# Nanobody design against a Rhizobium radiobacter DUF6894 protein

The starting design is a 122-residue nanobody (VHH) that meets its target, a DUF6894 domain-containing protein from Rhizobium radiobacter, with all three CDR loops. Every structure and binding effect here is predicted by computer, not measured in a laboratory.

Target sequence: MPRYFFHVRDAEGLSVDTEGAMLSDDERACIEAVQAAREMLAEKILKNEVVDGAEFEVVRGDGVLVAKIPLKSVVRFE

Starting binder: QVQLQESGGGLVQAGGSLRLSCAVSGSFAFLLFLDWYRQAPGKQRELVASLDLLGETEYADSVKGRFTITRDNAKNTVYLQMNSLKPEDTAVYYCHATAVWLYEEEDEAEYWGQGTQVTVSS

Modelled complex:
């Protein structure tokens, strides 16, 4: 199973995920990233923090960038 | 780019059923949201059903229990099964998708189909 890293980028820079997670494929990694993004978004809302500009960068162990997932993109209000 | 093509619309009697299909093609990493919207004459477009990447669904109150959204990953197709149709369901139905991209460029992550007419007669 490939290892996937879930880095967080915002206006202050990149918070690197050094541990990562073993997941079956890229689709599973994106699902995990969306779940993590929704959790982080909920926490920011509870703390009245700015969400805009924050995103997950999903990187596979071979260095391939799988996806960039902005926190604000994982929910809808309309 | 992502292309969406709806089919399965038509004329049906009240109480009847239809299944709409939306074929998804093009290049993208993954689809985050897959939705059906509808627009009746003189009304605003409204969300009917939604399916996200995690498999969670959401429905408009007016269609709960009658409509079901599903996805066939092997065919890259999303469906809307419409049962117990009412004249009030008459509308143009639109497929809508939000894609996840490797290099997201502004708001081009959302895509619309051209629509398929559903007409429910009494």
């Amino acid at each position: 199973m490939p290892r996937y890293f879930f880095h967080v980028r915002d206006a202050e820079g990149l918070s690197v995920d050094t541990e990562g997670a073993m997941l079956s494929d890229d689709e599973r990694a994106c699902i995990e990233a969306v779940q993590a993004a929704r959790e982080m978004l909920a926490e920011k809302i509870l703390k009245n923090e700015v969400v805009d500009g924050a995103e997950f960068e999903v990187v596979r162990g071979d260095g391939v960038l799988v996806a960039k997932i902005p926190l604000k993109s994982v929910v809808r209000f309309e | 780019q992502v292309q969406l093509q709806e089919s399965g619309g038509g004329l049906v009697q009240a109480g009847g059923s239809l299944r709409l299909s939306c074929a998804v093609s093009g290049s993208f990493a993954f689809l985050l949201f897959l939705d059906w919207y509808r627009q009746a004459p003189g009304k605003q477009r409204e969300l009917v059903a939604s399916l996200d990447l995690l498999g969670e669904t959401e429905y408009a109150d007016s269609v709960k229990g009658r409509f079901t959204i599903t996805r066939d990953n092997a065919k890259n197709t999303v469906y809307l099964q419409m049962n117990s149709l009412k004249p009030e369901d008459t509308a143009v139905y639109y497929c809508h998708a939000t894609a996840v991209w490797l290099y997201e460029e502004e708001d081009e992550a959302e895509y619309w189909g051209q629509g398929t007419q559903v007409t429910v007669s009494s």

Numbering is sequential along each chain, not by an antibody scheme. The binder's F30, L53 and L54 lie along a target helix spanning D26 to R38, with its L32 between the target's V34 and V74. Binder F33 rests on target V74, V75 and R76. That R76 also forms a salt bridge with binder D35 and a hydrogen bond with binder S50, while target R38 pairs with binder D52. In CDR3, V100 and L102 meet I69 and V66 of a target strand.

Each step alters the baseline, the best design so far.

## 1. F33→D

Bearing F33→D in CDR1, the binder is predicted to bind far less strongly. The ring of F33 covers the target's V74, V75 and R76, whereas the aspartate variant cannot be placed reliably. Aspartate could in principle pair with arginine, but it is short and charged, and probably cannot replace the ring's nonpolar surface. F33 stays.

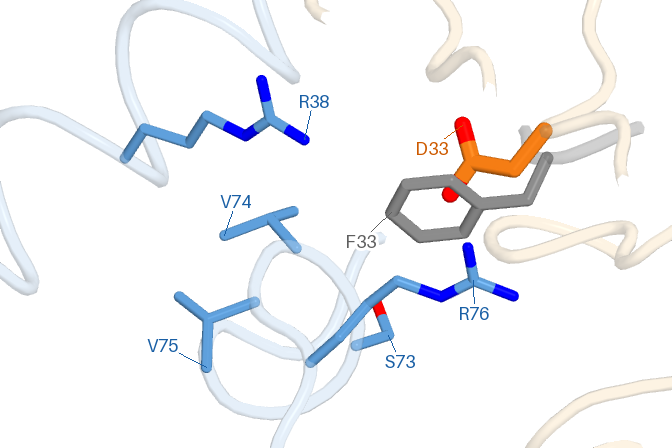
F33→D near the target's V74, V75 and R76, with the old side chain in gray, the new one in orange and target residues in blue. Throughout, dashed lines are the polar contacts of just the one model drawn; the discussion ignores those that don't recur across predictions.

## 2. F30→Y, L32→T, L102→Y, E104→W

Together, F30→Y, L32→T, L102→Y and E104→W give a predicted regression from the baseline. The original F30 meets the target's D26, E27 and C30, L32 meets its V34 and V74, L102 meets its V66, and E104 grazes its K68. The variant has no dependable pose. Added hydroxyls or extra bulk may suit these sites poorly, but no single change can be blamed, and none is kept.

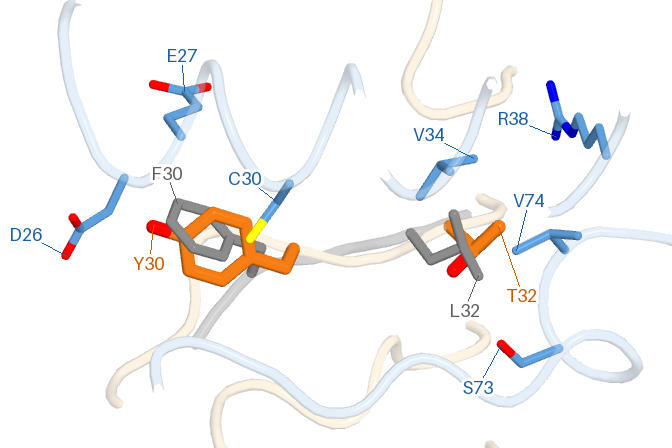
F30→Y and L32→T near the target's D26, E27, C30, V34 and V74.

## 3. L53→A

L53→A in CDR2 is likely to be highly beneficial for binding. Leucine lies against the target's C30 and I31, while alanine only brushes I31. Binder F30 leaves target D26 and gains I31 and V34, and binder Y103 forms a hydrogen bond to D26. The smaller side chain seems to make room for F30 on the nonpolar part of the helix, so giving up one contact can allow better ones nearby. A53 joins the baseline.

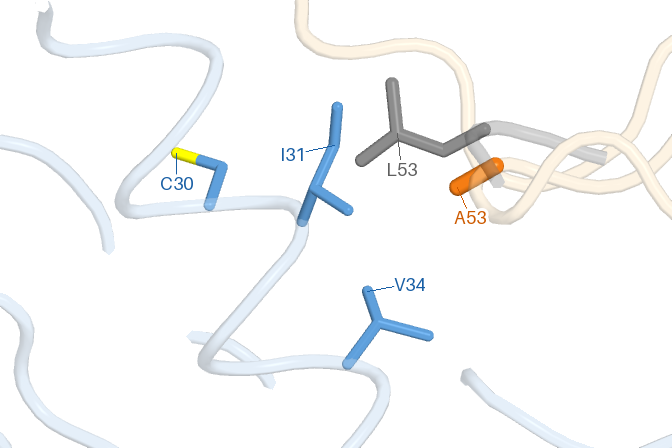
L53→A beside the target's C30, I31 and V34.

## 4. V100→L

The computed outcome for V100→L in CDR3 is essentially flat. Valine now only skims the target's K68 and I69, and the longer leucine settles against I69. The pairing is chemically suitable, but closer contact brings no evident gain, and V100 remains.

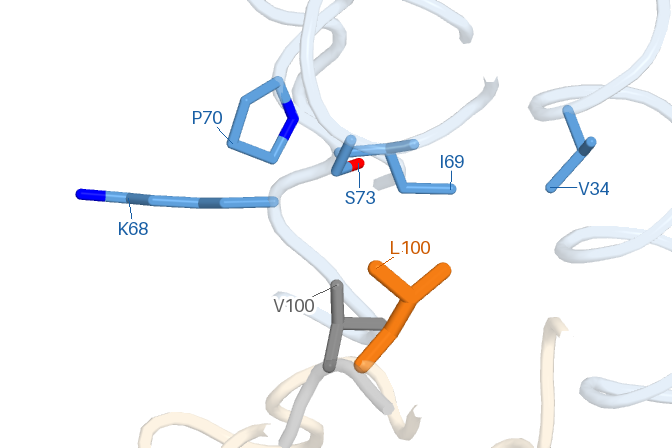
V100→L beside the target's K68, I69 and P70.

## 5. L32→F, F33→Y, L54→M, Y103→R

With L32→F, F33→Y, L54→M and Y103→R, the binder is expected to bind much more weakly. F32 keeps the target's V34 but loses its S73. Y33 hydrogen-bonds to target R38 and still meets R76, but leaves V74 and V75. M54 keeps leucine's contacts except target V34.

Binder Y103 hydrogen-bonds to the target's D26, lies against V64 and V66, and makes a backbone-to-backbone hydrogen bond with V66. Arginine merely grazes that strand. Binder F30 also shifts from target E27, I31 and V34 toward V66. Widespread loss of nonpolar contact is a plausible cause, though the changes cannot be separated. The baseline stands.

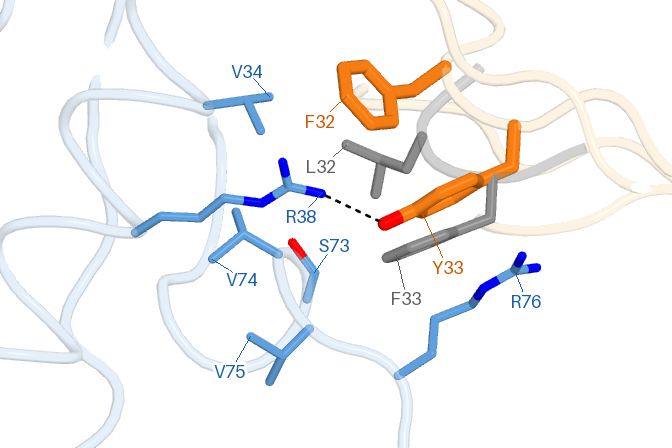
F33→Y and L32→F near the target's V34, R38, S73, V74, V75 and R76.

## 6. L32→V

L32→V in CDR1 makes no appreciable predicted difference. Leucine touches the target's V34 and S73, while the shorter valine only just reaches S73 and V74. The site appears to tolerate a smaller aliphatic residue even with looser contact. L32 is retained.

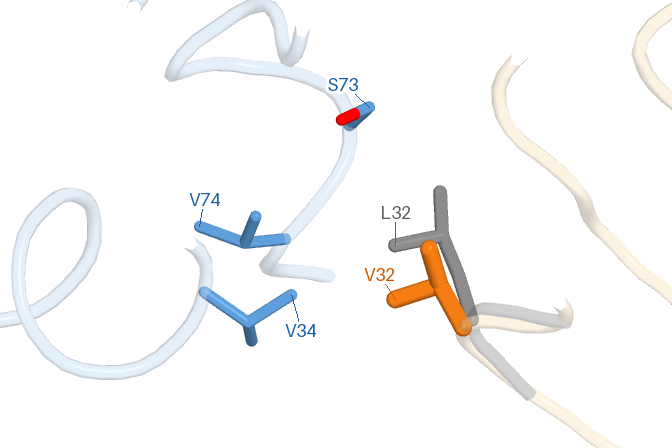
L32→V among the target's V34, S73 and V74.

## 7. L54→F

L54→F in CDR2 is likely to be very detrimental to binding. The ring meets the same target residues as leucine: I31, V34, Q35 and R38. Elsewhere, binder V100 gains target I69 and binder F30 loses target E27. These small shifts do not explain so large a drop, although a rigid ring may fit the helix less well. L54 stays.

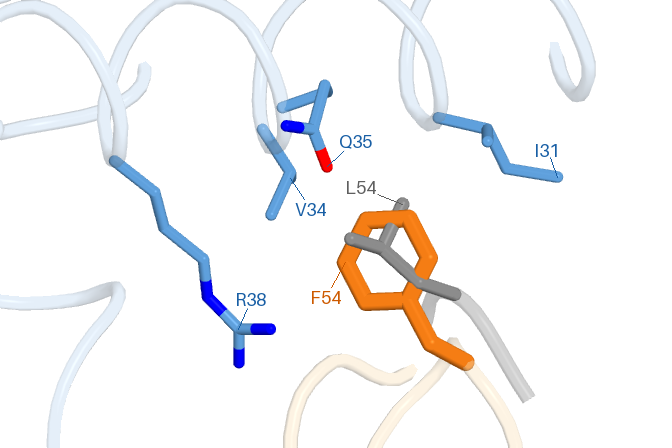
L54→F against the target's I31, V34, Q35 and R38.

## 8. L32→H

For L32→H, the computed outcome is strongly negative. Histidine keeps leucine's contact with target S73 and adds a hydrogen bond to its backbone, but leaves V34. Binder F30 loses the target's E27, I31 and V34, while binder A29 and V100 pick up E27 and I69, respectively. Since valine is tolerated without firm V34 contact, the likelier problem is that the polar ring unseats F30. The change is dropped.

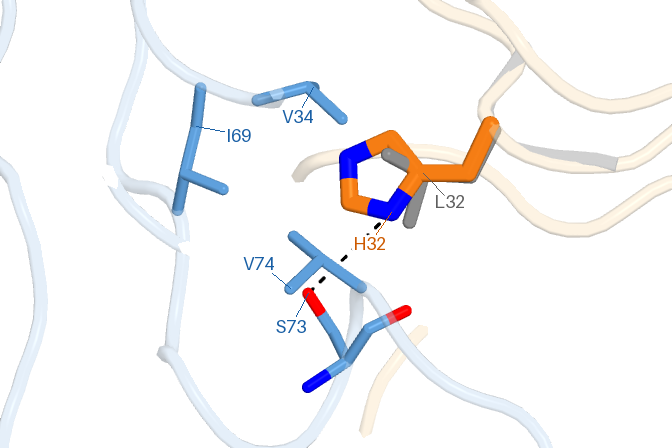
L32→H near the target's V34, I69, S73 and V74.

## 9. E108→P

Carrying E108→P in CDR3, the binder is predicted to bind more strongly. Glutamate has no consistent partner, whereas proline rests against the target's P70, and binder E105 gains contact with target K68. Proline offers a compact nonpolar surface and restricts the backbone, so it may both extend the interface and steady the loop. P108 is carried forward.

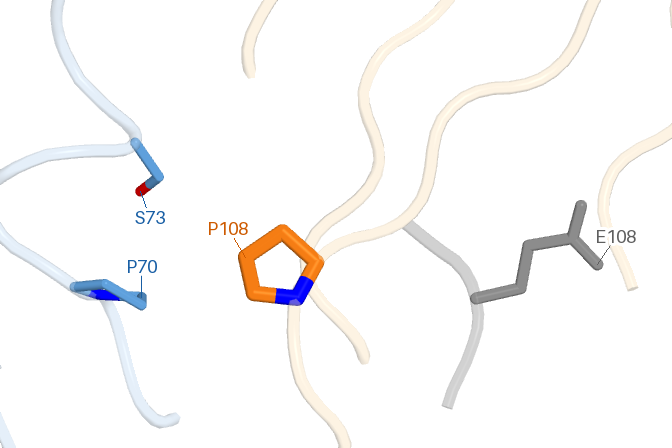
E108→P near the target's P70 and S73, with the old binder laid onto the new pose.

## 10. L32→I, S50→R, D52→E, L102→N

The combination L32→I, S50→R, D52→E and L102→N is a large predicted regression. I32 keeps target S73 and trades V34 for V74. R50 touches target R76 but loses serine's hydrogen bond and brings like charges together. E52 preserves the salt bridge to target R38, and N102, like leucine, only skims the target strand.

Binder P108 gains target S73, but binder Y103 loses V64 and its hydrogen bonds to the target's D26 and V66 backbone. Charge repulsion and a loosened CDR3 could both contribute. None of the changes is adopted.

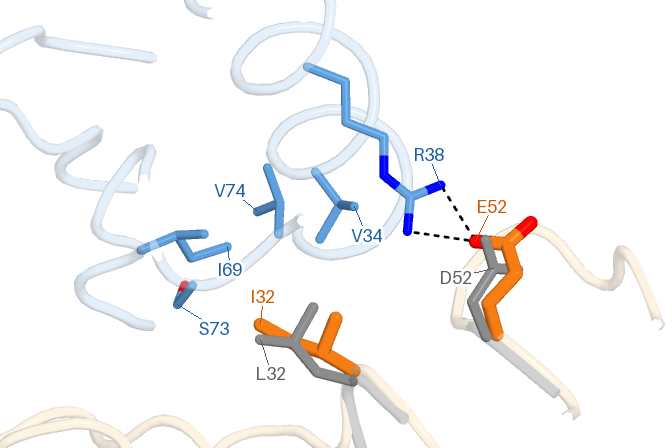
L32→I and D52→E near the target's V34, R38, S73 and V74.

## 11. V100→I

V100→I is likely to be neutral for binding. Valine lightly touches the target's A67, K68 and I69, while isoleucine sits firmly against I69. Binder L32 shifts from target S73 to V74. As with leucine, a larger aliphatic residue fits without a clear benefit, and the baseline is unchanged.

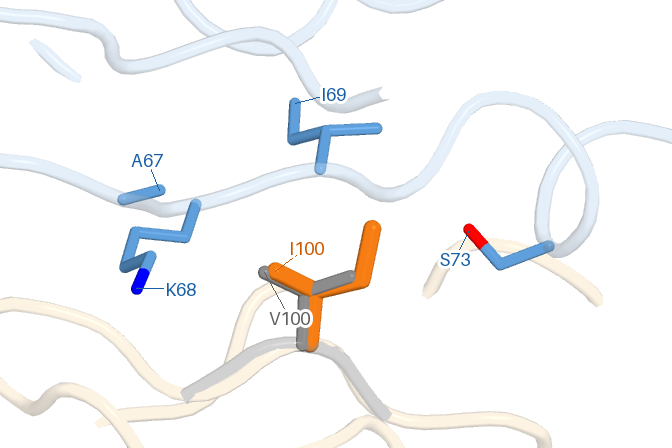
V100→I beside the target's A67, K68 and I69.

## 12. F30→Q

The computed result of F30→Q in CDR1 is sharply negative. Phenylalanine spans the target's E27, C30, I31 and V34, but glutamine keeps only C30. A flexible polar amide is probably a poor substitute for a broad ring on this largely nonpolar patch. F30 stays.

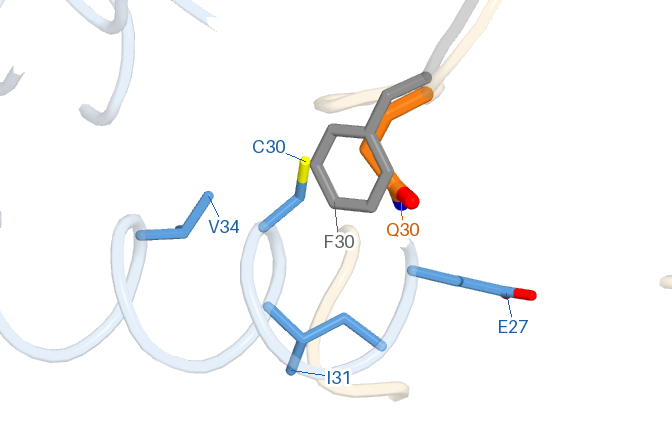
F30→Q against the target's E27, C30, I31 and V34.

## 13. L102→E

With L102→E in CDR3, predicted binding is far weaker. Leucine only brushes the target's C30, V66 and A67, and glutamate finds no lasting partner. The neighbouring binder residue Y103 loses target V64 and its hydrogen bonds to D26 and the V66 backbone, just as in step 10, which also makes position 102 polar. Leucine may therefore matter by holding the loop against the strand. It is retained.

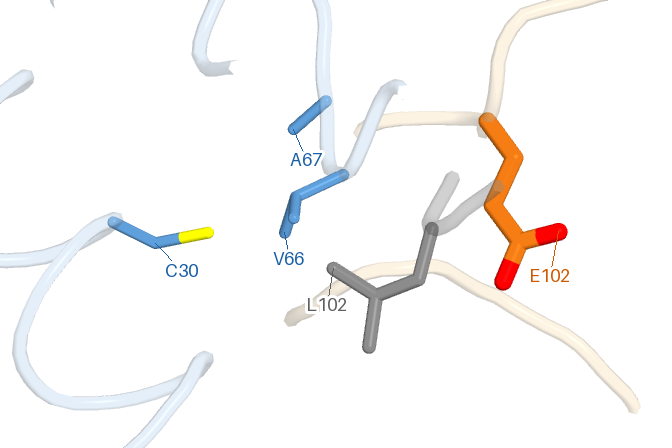
L102→E near the target's C30, V66 and A67.

## 14. E58→K, V100→I, W101→R, E104→T

As a set, E58→K, V100→I, W101→R and E104→T give a predicted improvement on the baseline. Position 58 in CDR2 has no stable target contact before or after. In CDR3, I100 firms up the contact with target I69, R101 gives up tryptophan's light touch on target V66 and A67, and T104 grazes target K68 as well as L65. Binder L54 exchanges target I31 for R38.

V100→I alone is neutral in step 11, so the gain probably involves the other changes, though the contacts do not show how. All three make the binder less negative, which may suit a target rich in acidic residues. The whole set enters the baseline.

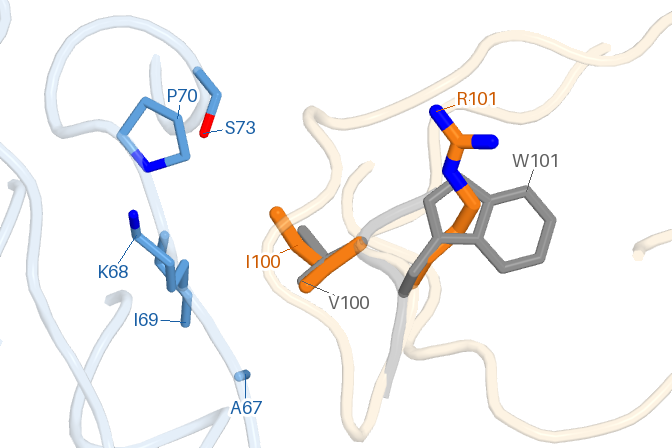
V100→I and W101→R near the target's A67, K68, I69 and P70.

## 15. L54→I

L54→I is expected to be neutral relative to the baseline. Leucine meets the target's V34, Q35 and R38, while isoleucine keeps only Q35. Set beside the phenylalanine result, this suggests that side-chain size and shape matter more here than touching every neighbour. L54 remains.

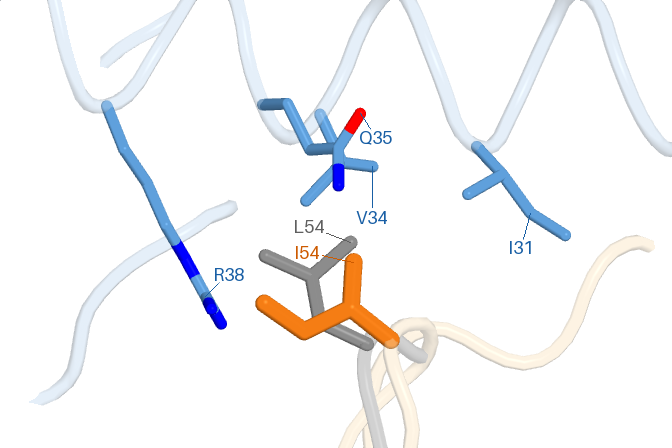
L54→I beside the target's I31, V34, Q35 and R38.

## 16. F30→L, F33→R, L102→R, P108→R

For F30→L, F33→R, L102→R and P108→R together, the computed outcome is heavily negative. In the baseline, F30 covers the target helix, F33 meets the target's V74 to R76, L102 meets its V66 and P108 its P70. The variant yields no trustworthy pose. Removing both rings and putting charges at nonpolar contacts probably disrupts several sites at once, but the individual effects are unknown. The set is discarded.

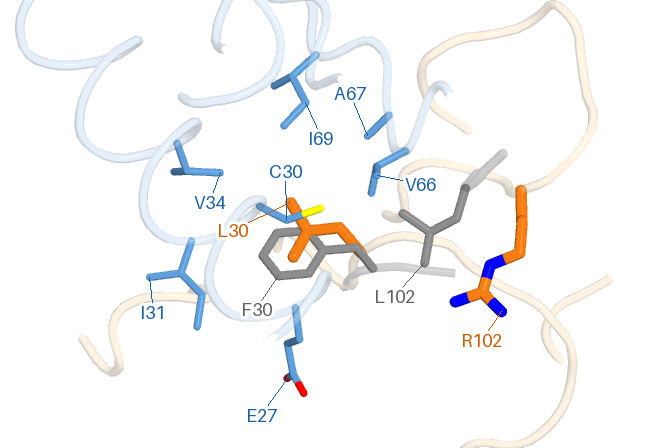
F30→L and L102→R near the target's C30, I31, V34 and V66, with the variant laid onto the earlier design's pose.

## 17. E105→G

Bearing E105→G in CDR3, the binder is predicted to bind about as strongly as before. Glutamate lies against the target's L65, and glycine only skims L65 and K68. Binder R71 gains a salt bridge to target E27 and binder Y103 closes on target D26, while binder L32 loses target S73. Either the glutamate contributes little or these shifts offset its loss. E105 stays.

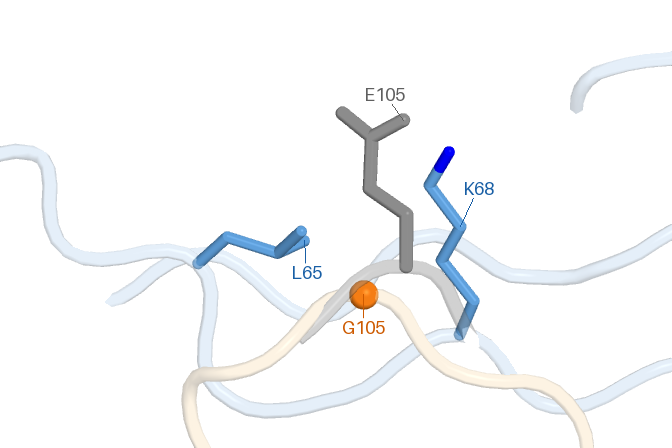
E105→G near the target's L65 and K68.

## The final design

The best design is the baseline from step 14, carrying L53→A, E58→K, V100→I, W101→R, E104→T and E108→P. Its interface is modelled with confidence, and it is predicted to bind far better than the start.

Final binder: QVQLQESGGGLVQAGGSLRLSCAVSGSFAFLLFLDWYRQAPGKQRELVASLDALGETKYADSVKGRFTITRDNAKNTVYLQMNSLKPEDTAVYYCHATAIRLYTEEDPAEYWGQGTQVTVSS

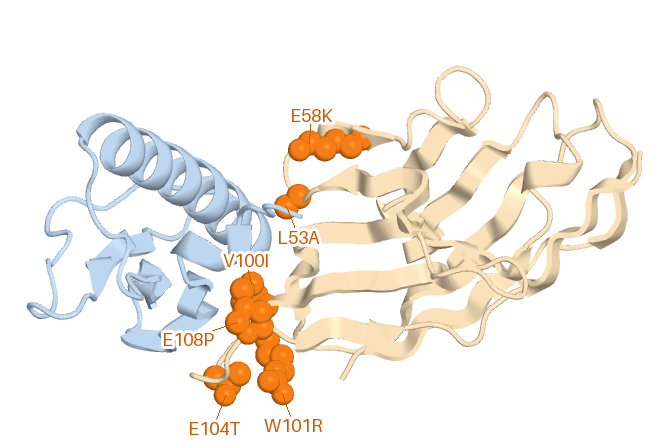
The whole final complex, with the target in pale blue, the binder in pale orange and side chains that differ from the start as orange spheres.

## What this target wants

The predictions favor phenylalanine at binder position 30, over the target's C30, I31 and V34, and at 33, against its V74 to R76. A small residue at 53 appears to give F30 room. Positions 32 and 54 suit modest aliphatic side chains. The final model also holds target R76 through binder D35 and S50, and target R38 through binder D52, though none of these is tested alone.

Along the target strand, the predictions favor leucine at binder position 102, with Y103 beside it bonding to the target's D26 and V66 backbone, and proline at 108 against target P70. Position 100 accepts valine, leucine or isoleucine, and 105 tolerates glycine.

They disfavor glutamine at 30, histidine at 32, aspartate at 33, phenylalanine at 54 and glutamate at 102. More broadly, they argue against placing polar groups on the nonpolar contacts, or gaining a hydrogen bond at the cost of displacing binder F30.